# Shaping a minibinder for a Streptomyces monooxygenase, swap by swap

The target is an antibiotic biosynthesis monooxygenase from the Streptomyces violaceusniger group, or possibly one domain of it.

Target sequence: MILRSWSARAPIGNTAAFLDTFKSSILPHMEGFPGYRGCYLLRREEDDQVHIQVLSLWNSPAAVEGFAGTDALTAVVSPAVADLMTDYDTEVRHETVVLDTVTGHDEDPATPKQEDPS

Starting binder, a 93-residue miniprotein: SEEAELQEELLREFEREIDRIERGGKQPTKEDYEELIRILRKLAEAGLERAAELAIGFLRRAFRKGIPLEEVVFFARQYLRKMRTSHEEQRRQ

The target site combines helical residues (S24 to I26, P28, H29, E31, G32, G66 to A68, P79 and A80) with loop residues (F33, P34, G69 and V76 to S78). The binder faces it mainly with helices 3 and 4.

Every structure and every change in binding here is computed, and none has been checked by measurement. Each candidate is built on the best design so far, called the reference, and compared with it. Swaps are always in the binder.

## L54->F, I67->K, F74->L and Y79->V

This variant's affinity probably sinks far below the reference, and no reliable pose emerges. In the starting design, L54 on helix 3 rests against target F33, and loop residue I67 against S24. On helix 4, F74 covers target V76 to P79, while Y79 meets F33 and hydrogen-bonds to H29. Removing those rings may cost too much packing, but the swaps cannot be judged separately.

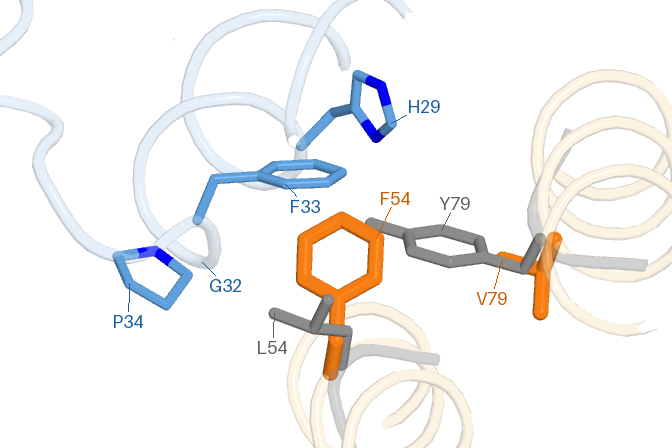
L54->F and Y79->V, overlaid on the earlier pose near target H29, G32, F33 and P34, with old side chains gray, new ones orange and target residues blue. The close-ups each come from a single predicted structure, whose polar contacts are dashed; the discussion ignores those that don't recur across predictions.

## L54->V, I67->R, E70->Q and F75->Q

The binder with these swaps is predicted to underperform the reference badly, with no dependable placement. On helix 4, F75 packs against target S25, I26, H29 and S78, a broad contact that polar glutamine may struggle to replace. E70->Q removes a negative charge near target D83, but any benefit is hidden in the combined result.

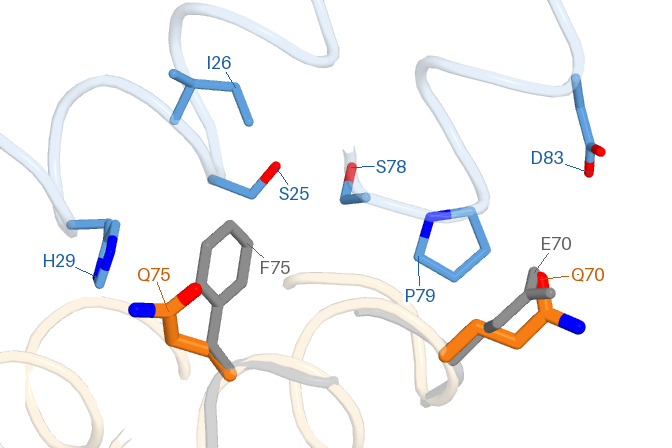
F75->Q and E70->Q, overlaid on the earlier pose near target S25, I26, H29, P79 and D83.

## L54->F, E71->A, F75->S and Q78->M

Predicted affinity after these swaps is sharply reduced, and the pose is uncertain. E71, on helix 4, hydrogen-bonds to target S78 and the backbone of A80, which alanine's side chain cannot do. Serine also gives up the F75 ring. These losses could mask anything methionine offers at 78, where glutamine only grazes target V76.

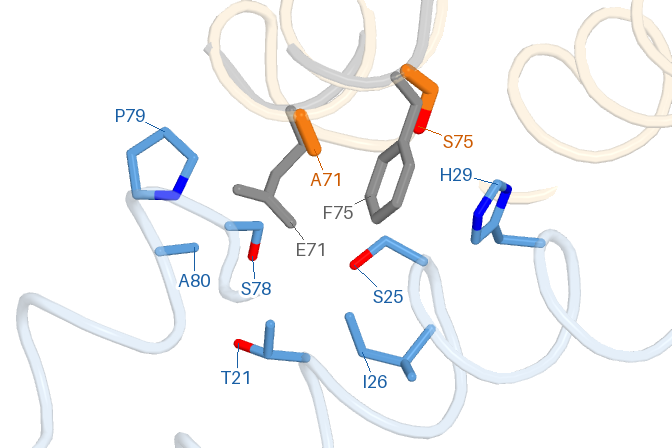
E71->A and F75->S, overlaid on the earlier pose near target S25, I26, H29, S78 and A80.

## E70->D, Q78->M, K82->M and E89->L

With these helix 4 swaps, affinity probably rises far above the reference. M78 packs against target H29 and V76. K82 had touched F33 and hydrogen-bonded to the backbone of G66 and F67, whereas M82 lies against H29, G32 and F33. The shorter D70 stays on P79 without crowding the like-charged D83, and L89 makes no lasting contact.

The pose also shifts. Binder R81 now hydrogen-bonds to the target backbone at F67 and A68, R61 moves its backbone bond from P28 to S24, and L54 leaves F33. Flexible, nonpolar methionines plausibly suit the rings of H29 and F33, though no single swap can take the credit. All four carry forward into the new reference.

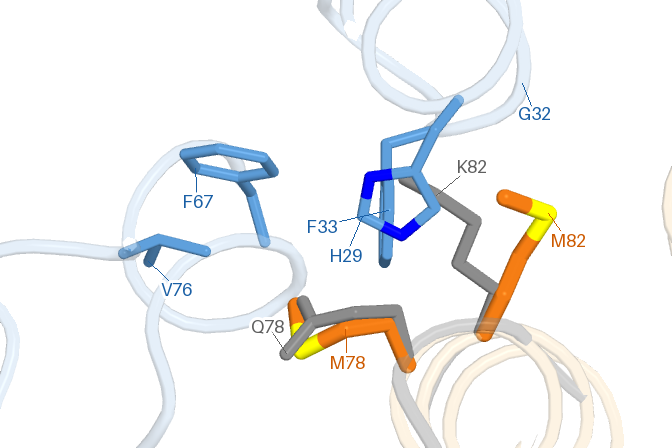
K82->M and Q78->M near target H29, G32, F33, F67 and V76, with the old binder overlaid on the new pose.

## F58->L and F74->Y

The binder with F58->L and F74->Y is expected to fall well short of the reference, and its pose is unresolved. F58, on helix 3, only brushes target S25, while F74 lies along V76 to P79. Tyrosine's hydroxyl may lack a partner there, or leucine may support the binder's helices less well.

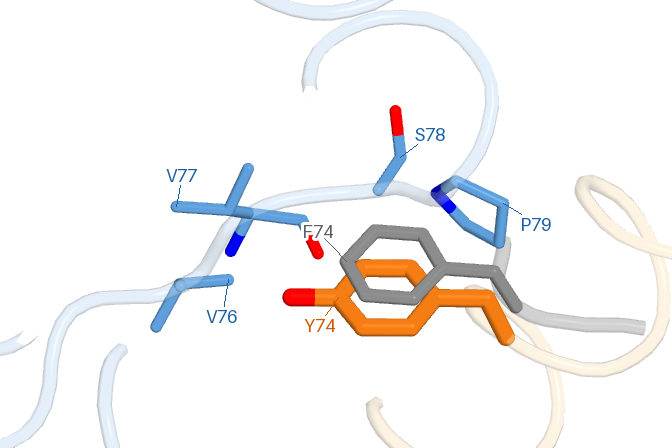
F74->Y beside target V76, V77, S78 and P79.

## F74->W and S86->I

Predicted affinity after F74->W and S86->I is improved. Tryptophan covers the same target stretch, V76 to P79, with a larger ring system. Farther along helix 4, isoleucine reaches target P34, where serine had no stable contact. Added nonpolar surface at either position could explain the gain, even though binder F75 loses touch with S78, and M78 with V76. Both swaps join the reference.

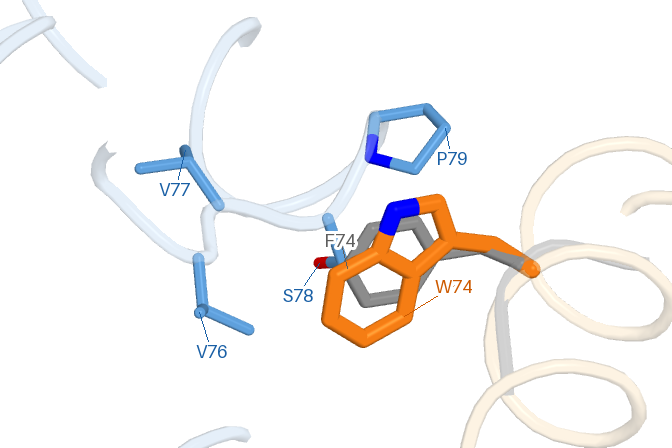
F74->W beside target V76, V77, S78 and P79.

## M82->Q

The M82->Q variant's affinity probably stays level with the reference. Glutamine keeps the packing on target G32 and F33 and trades packing on H29 for a hydrogen bond to its backbone. A flexible, uncharged side chain of about this length seems sufficient. The reference keeps M82.

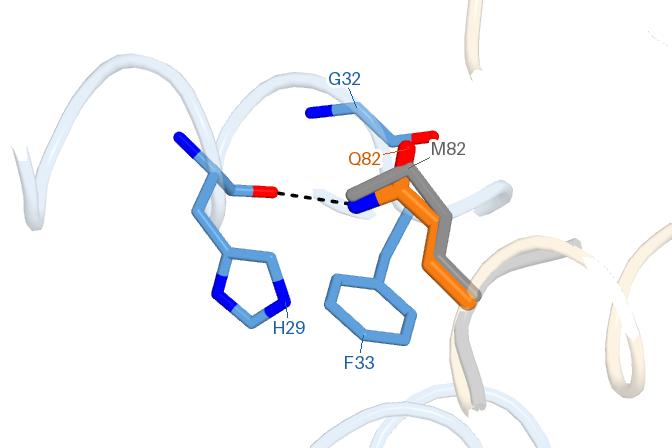
M82->Q beside target H29, G32 and F33.

## F75->V

The binder with F75->V is predicted to underperform the reference by a wide margin. Phenylalanine packs against target S25, I26 and H29, but valine hardly reaches S25 and H29 and misses I26. This lone swap suggests that being hydrophobic is not enough here: the position seems to need the ring's reach and shape. F75 stays.

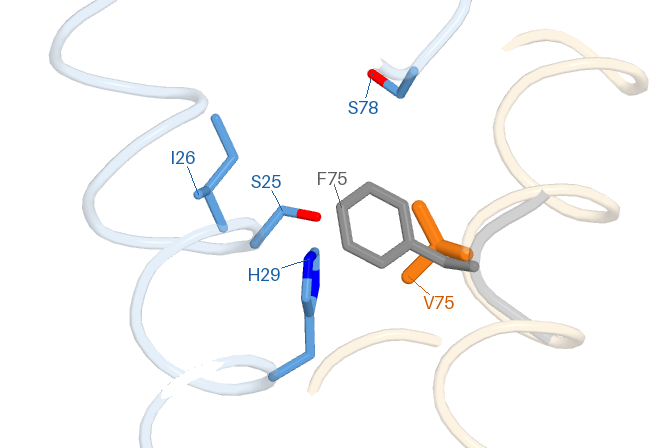
F75->V beside target S25, I26, H29 and S78.

## T85->V

Computed affinity after T85->V is improved. Threonine, on helix 4, only skims target G66, while valine packs against both G66 and P34. The two side chains are nearly the same shape, so the likely advantage is a methyl replacing a hydroxyl next to proline's nonpolar ring. V85 is carried into the reference.

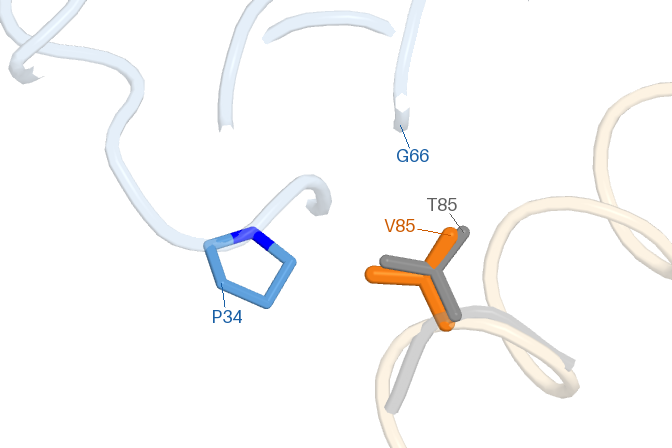
T85->V beside target P34 and G66.

## R50->Y and I86->N

This variant's affinity probably sinks below the reference. R50, on helix 3, hydrogen-bonds to the backbone of target E31, and tyrosine leaves only a glancing contact with E31 and G32. N86 still touches P34 and bonds to the backbone of G32, but binder M82 loses H29. The new hydrogen bond apparently does not repay the losses, and neither swap is kept.

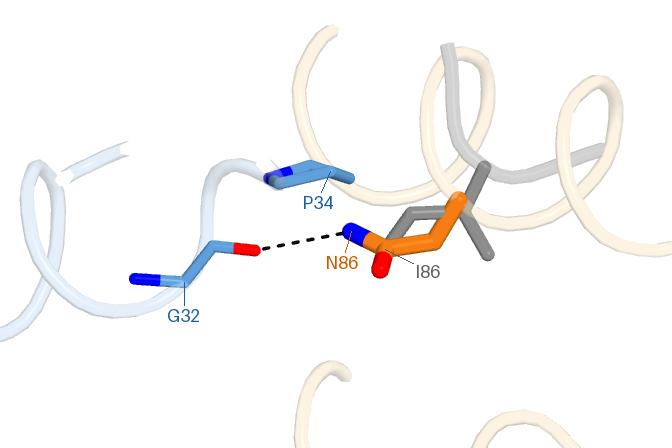
I86->N beside target G32 and P34.

## R61->Y and E71->A

The binder with R61->Y and E71->A is modelled as far weaker than the reference, with no convincing pose. R61, on helix 3, hydrogen-bonds to the backbone of target S24, and E71 to S78 and the A80 backbone. Disturbing these polar anchors together may leave the binder poorly positioned.

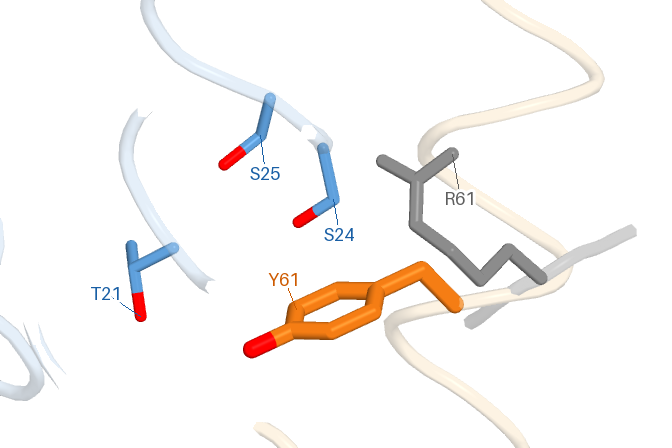
R61->Y beside target T21, S24 and S25.

## E71->R, R81->E, M82->Y and L89->M

Expected affinity after these swaps is greatly reduced, and the model cannot place the binder reliably. The charge reversals turn an acceptor into a donor at 71 and the reverse at 81, where arginine packs on target F33 and bonds to the F67 backbone. Either could break the hydrogen bonding. Tyrosine also adds bulk at 82, and methionine replaces an L89 that now touches P34.

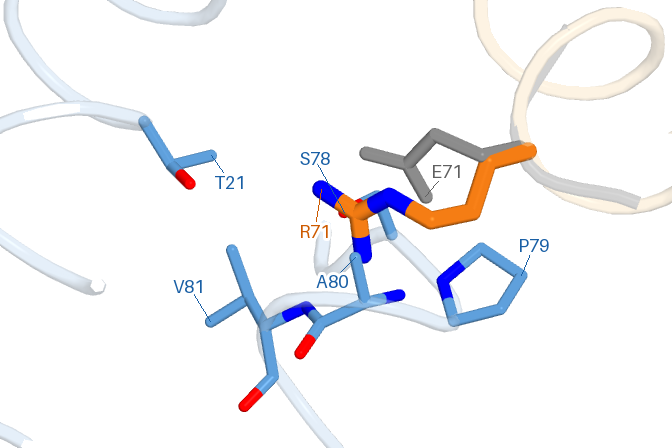
E71->R, overlaid on the earlier pose near target S78, P79, A80 and V81.

## Y79->F

The Y79->F variant's affinity probably holds level with the reference. Y79 now simply packs against target H29, and phenylalanine keeps that contact while adding P28. Elsewhere, helix 3 gains some packing and helix 4 loses some. The hydroxyl looks dispensable, but the reference retains Y79.

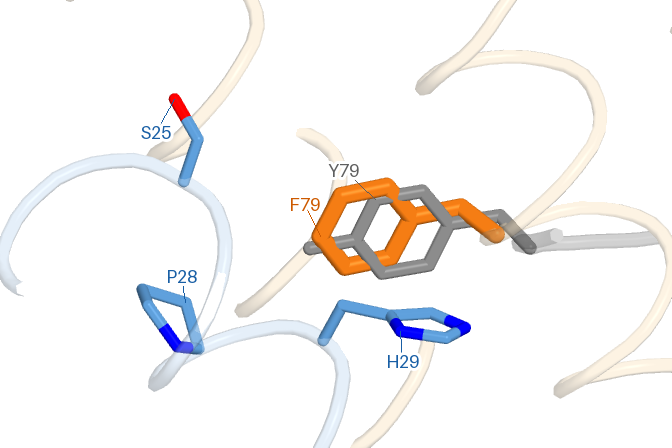
Y79->F beside target S25, P28 and H29.

## R61->T, E71->I, F75->N and V85->Y

The binder with these swaps is predicted to trail the reference by a long way. T61 loses target S24, and I71 touches A80 without glutamate's hydrogen bonds. N75 bonds to H29 but gives up S25 and I26. Y85 adds F33 to the contacts with P34 and G66, which seems too little to offset the rest.

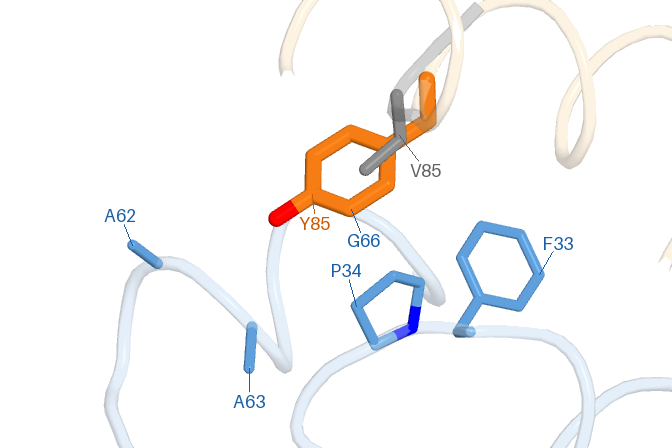
V85->Y beside target F33, P34, A62, A63 and G66.

## F58->M, R61->A, E71->L and V85->I

Predicted affinity after these swaps is much reduced, with no trustworthy pose. The changes at 58 and 85 keep those positions nonpolar. The likelier trouble is that the A61 and L71 side chains cannot hydrogen-bond to target S24, S78 or A80.

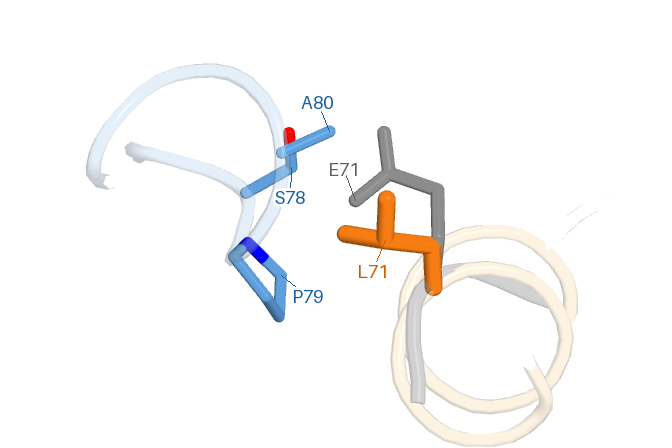
E71->L, overlaid on the earlier pose near target S78, P79 and A80.

## L54->V, E71->D, F75->Y and M82->F

This variant's affinity probably drops far below the reference, and its pose is in doubt. Aspartate keeps the charge at 71 but may be too short to reach target S78 and A80. Y75 brings a hydroxyl toward S25, I26 and H29, and F82 replaces a pliable chain with a rigid ring. L54 had little contact to lose. Any of these swaps could contribute.

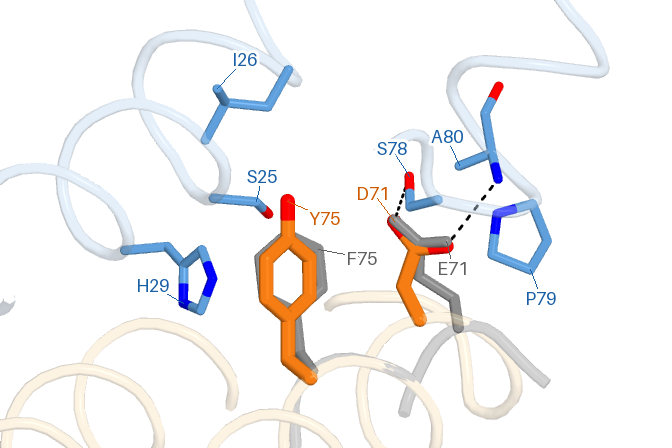
F75->Y and E71->D beside target S25, I26, H29, S78, P79 and A80.

## Y79->D

The binder with Y79->D is expected to underperform the reference. Aspartate hydrogen-bonds to target H29, but the ring's packing is gone, and binder M78 and M82 also lose H29. Since phenylalanine is tolerated here, nonpolar cover for the histidine seems more valuable than a hydrogen bond to it. Y79 stays.

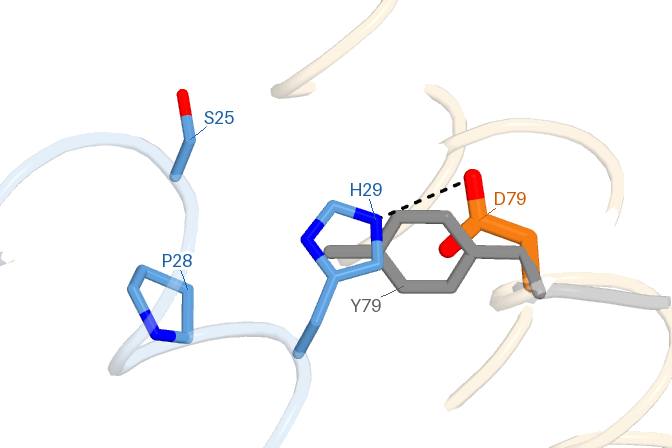
Y79->D beside target S25, P28 and H29.

## W74->S and Y79->Q

Computed affinity after W74->S and Y79->Q is heavily reduced, and no clear pose remains. Serine is probably too small to cover target V76 to P79, and glutamine removes the ring against H29. Both trade aromatic surface for polarity, so their shares of the loss are unknown.

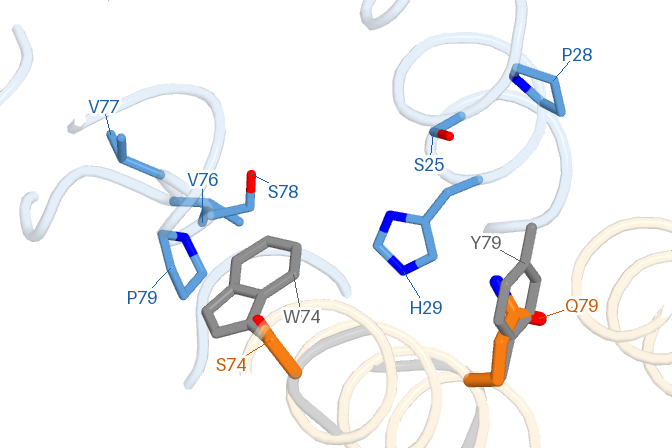
W74->S and Y79->Q, overlaid on the earlier pose near target H29 and V76 to P79.

## M78->S and L89->Y

This variant's affinity probably stays level with the reference. Serine still touches target H29, while Y89 loses leucine's contact with P34. Both positions look forgiving, unless the effects cancel. Neither swap is carried forward.

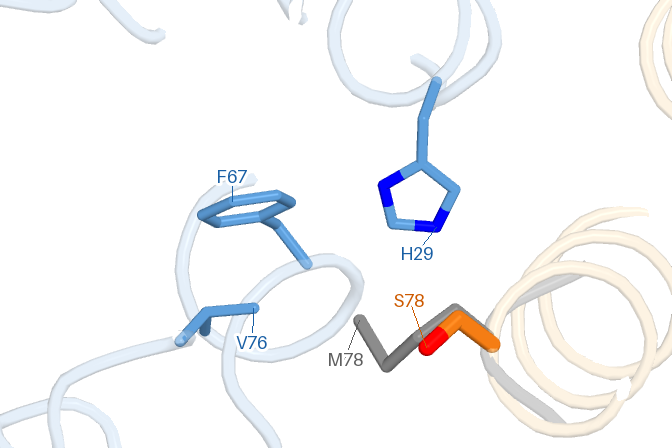
M78->S beside target H29, F67 and V76.

## The resulting design

The best design is the reference left by T85->V, which also carries E70->D, F74->W, Q78->M, K82->M, S86->I and E89->L. It is predicted to bind far better than the starting design, with a confidently modelled interface.

Final sequence: SEEAELQEELLREFEREIDRIERGGKQPTKEDYEELIRILRKLAEAGLERAAELAIGFLRRAFRKGIPLDEVVWFARMYLRMMRVIHELQRRQ

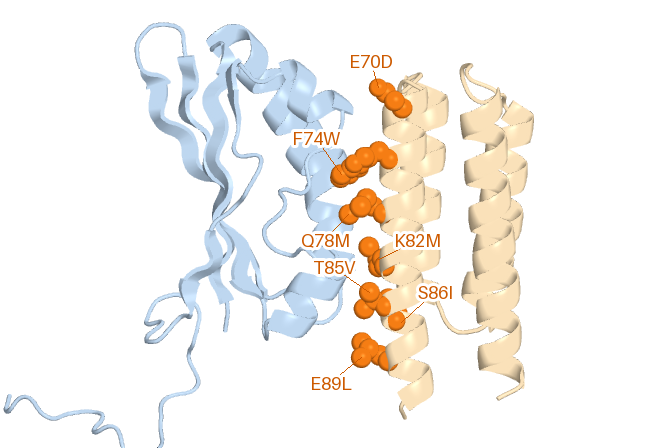
The whole final complex, with the target pale blue, the binder pale orange and side chains that differ from the start as orange spheres.

## What this target wants

The predictions favor a largely nonpolar face on binder helix 4. The clearest requirement is F75, against target S25, I26 and H29. They also favor tryptophan at 74 along target V76 to P79, and tyrosine or phenylalanine at 79 against H29. Near target P34 they favor valine at 85, with isoleucine at 86 supported only alongside W74. Position 82 accepts methionine or glutamine, while 78 and 89 appear more permissive.

Around this packing, the favored design keeps E71 bonded to target S78 and A80, and R50, R61 and R81 bonded to the target backbone. Every candidate that changes E71 is predicted to be far weaker, though each also carries other swaps.

The predictions argue against shrinking the aromatic side chains, trading their packing for a hydrogen bond to H29, and stripping or reversing the charges of the polar anchors.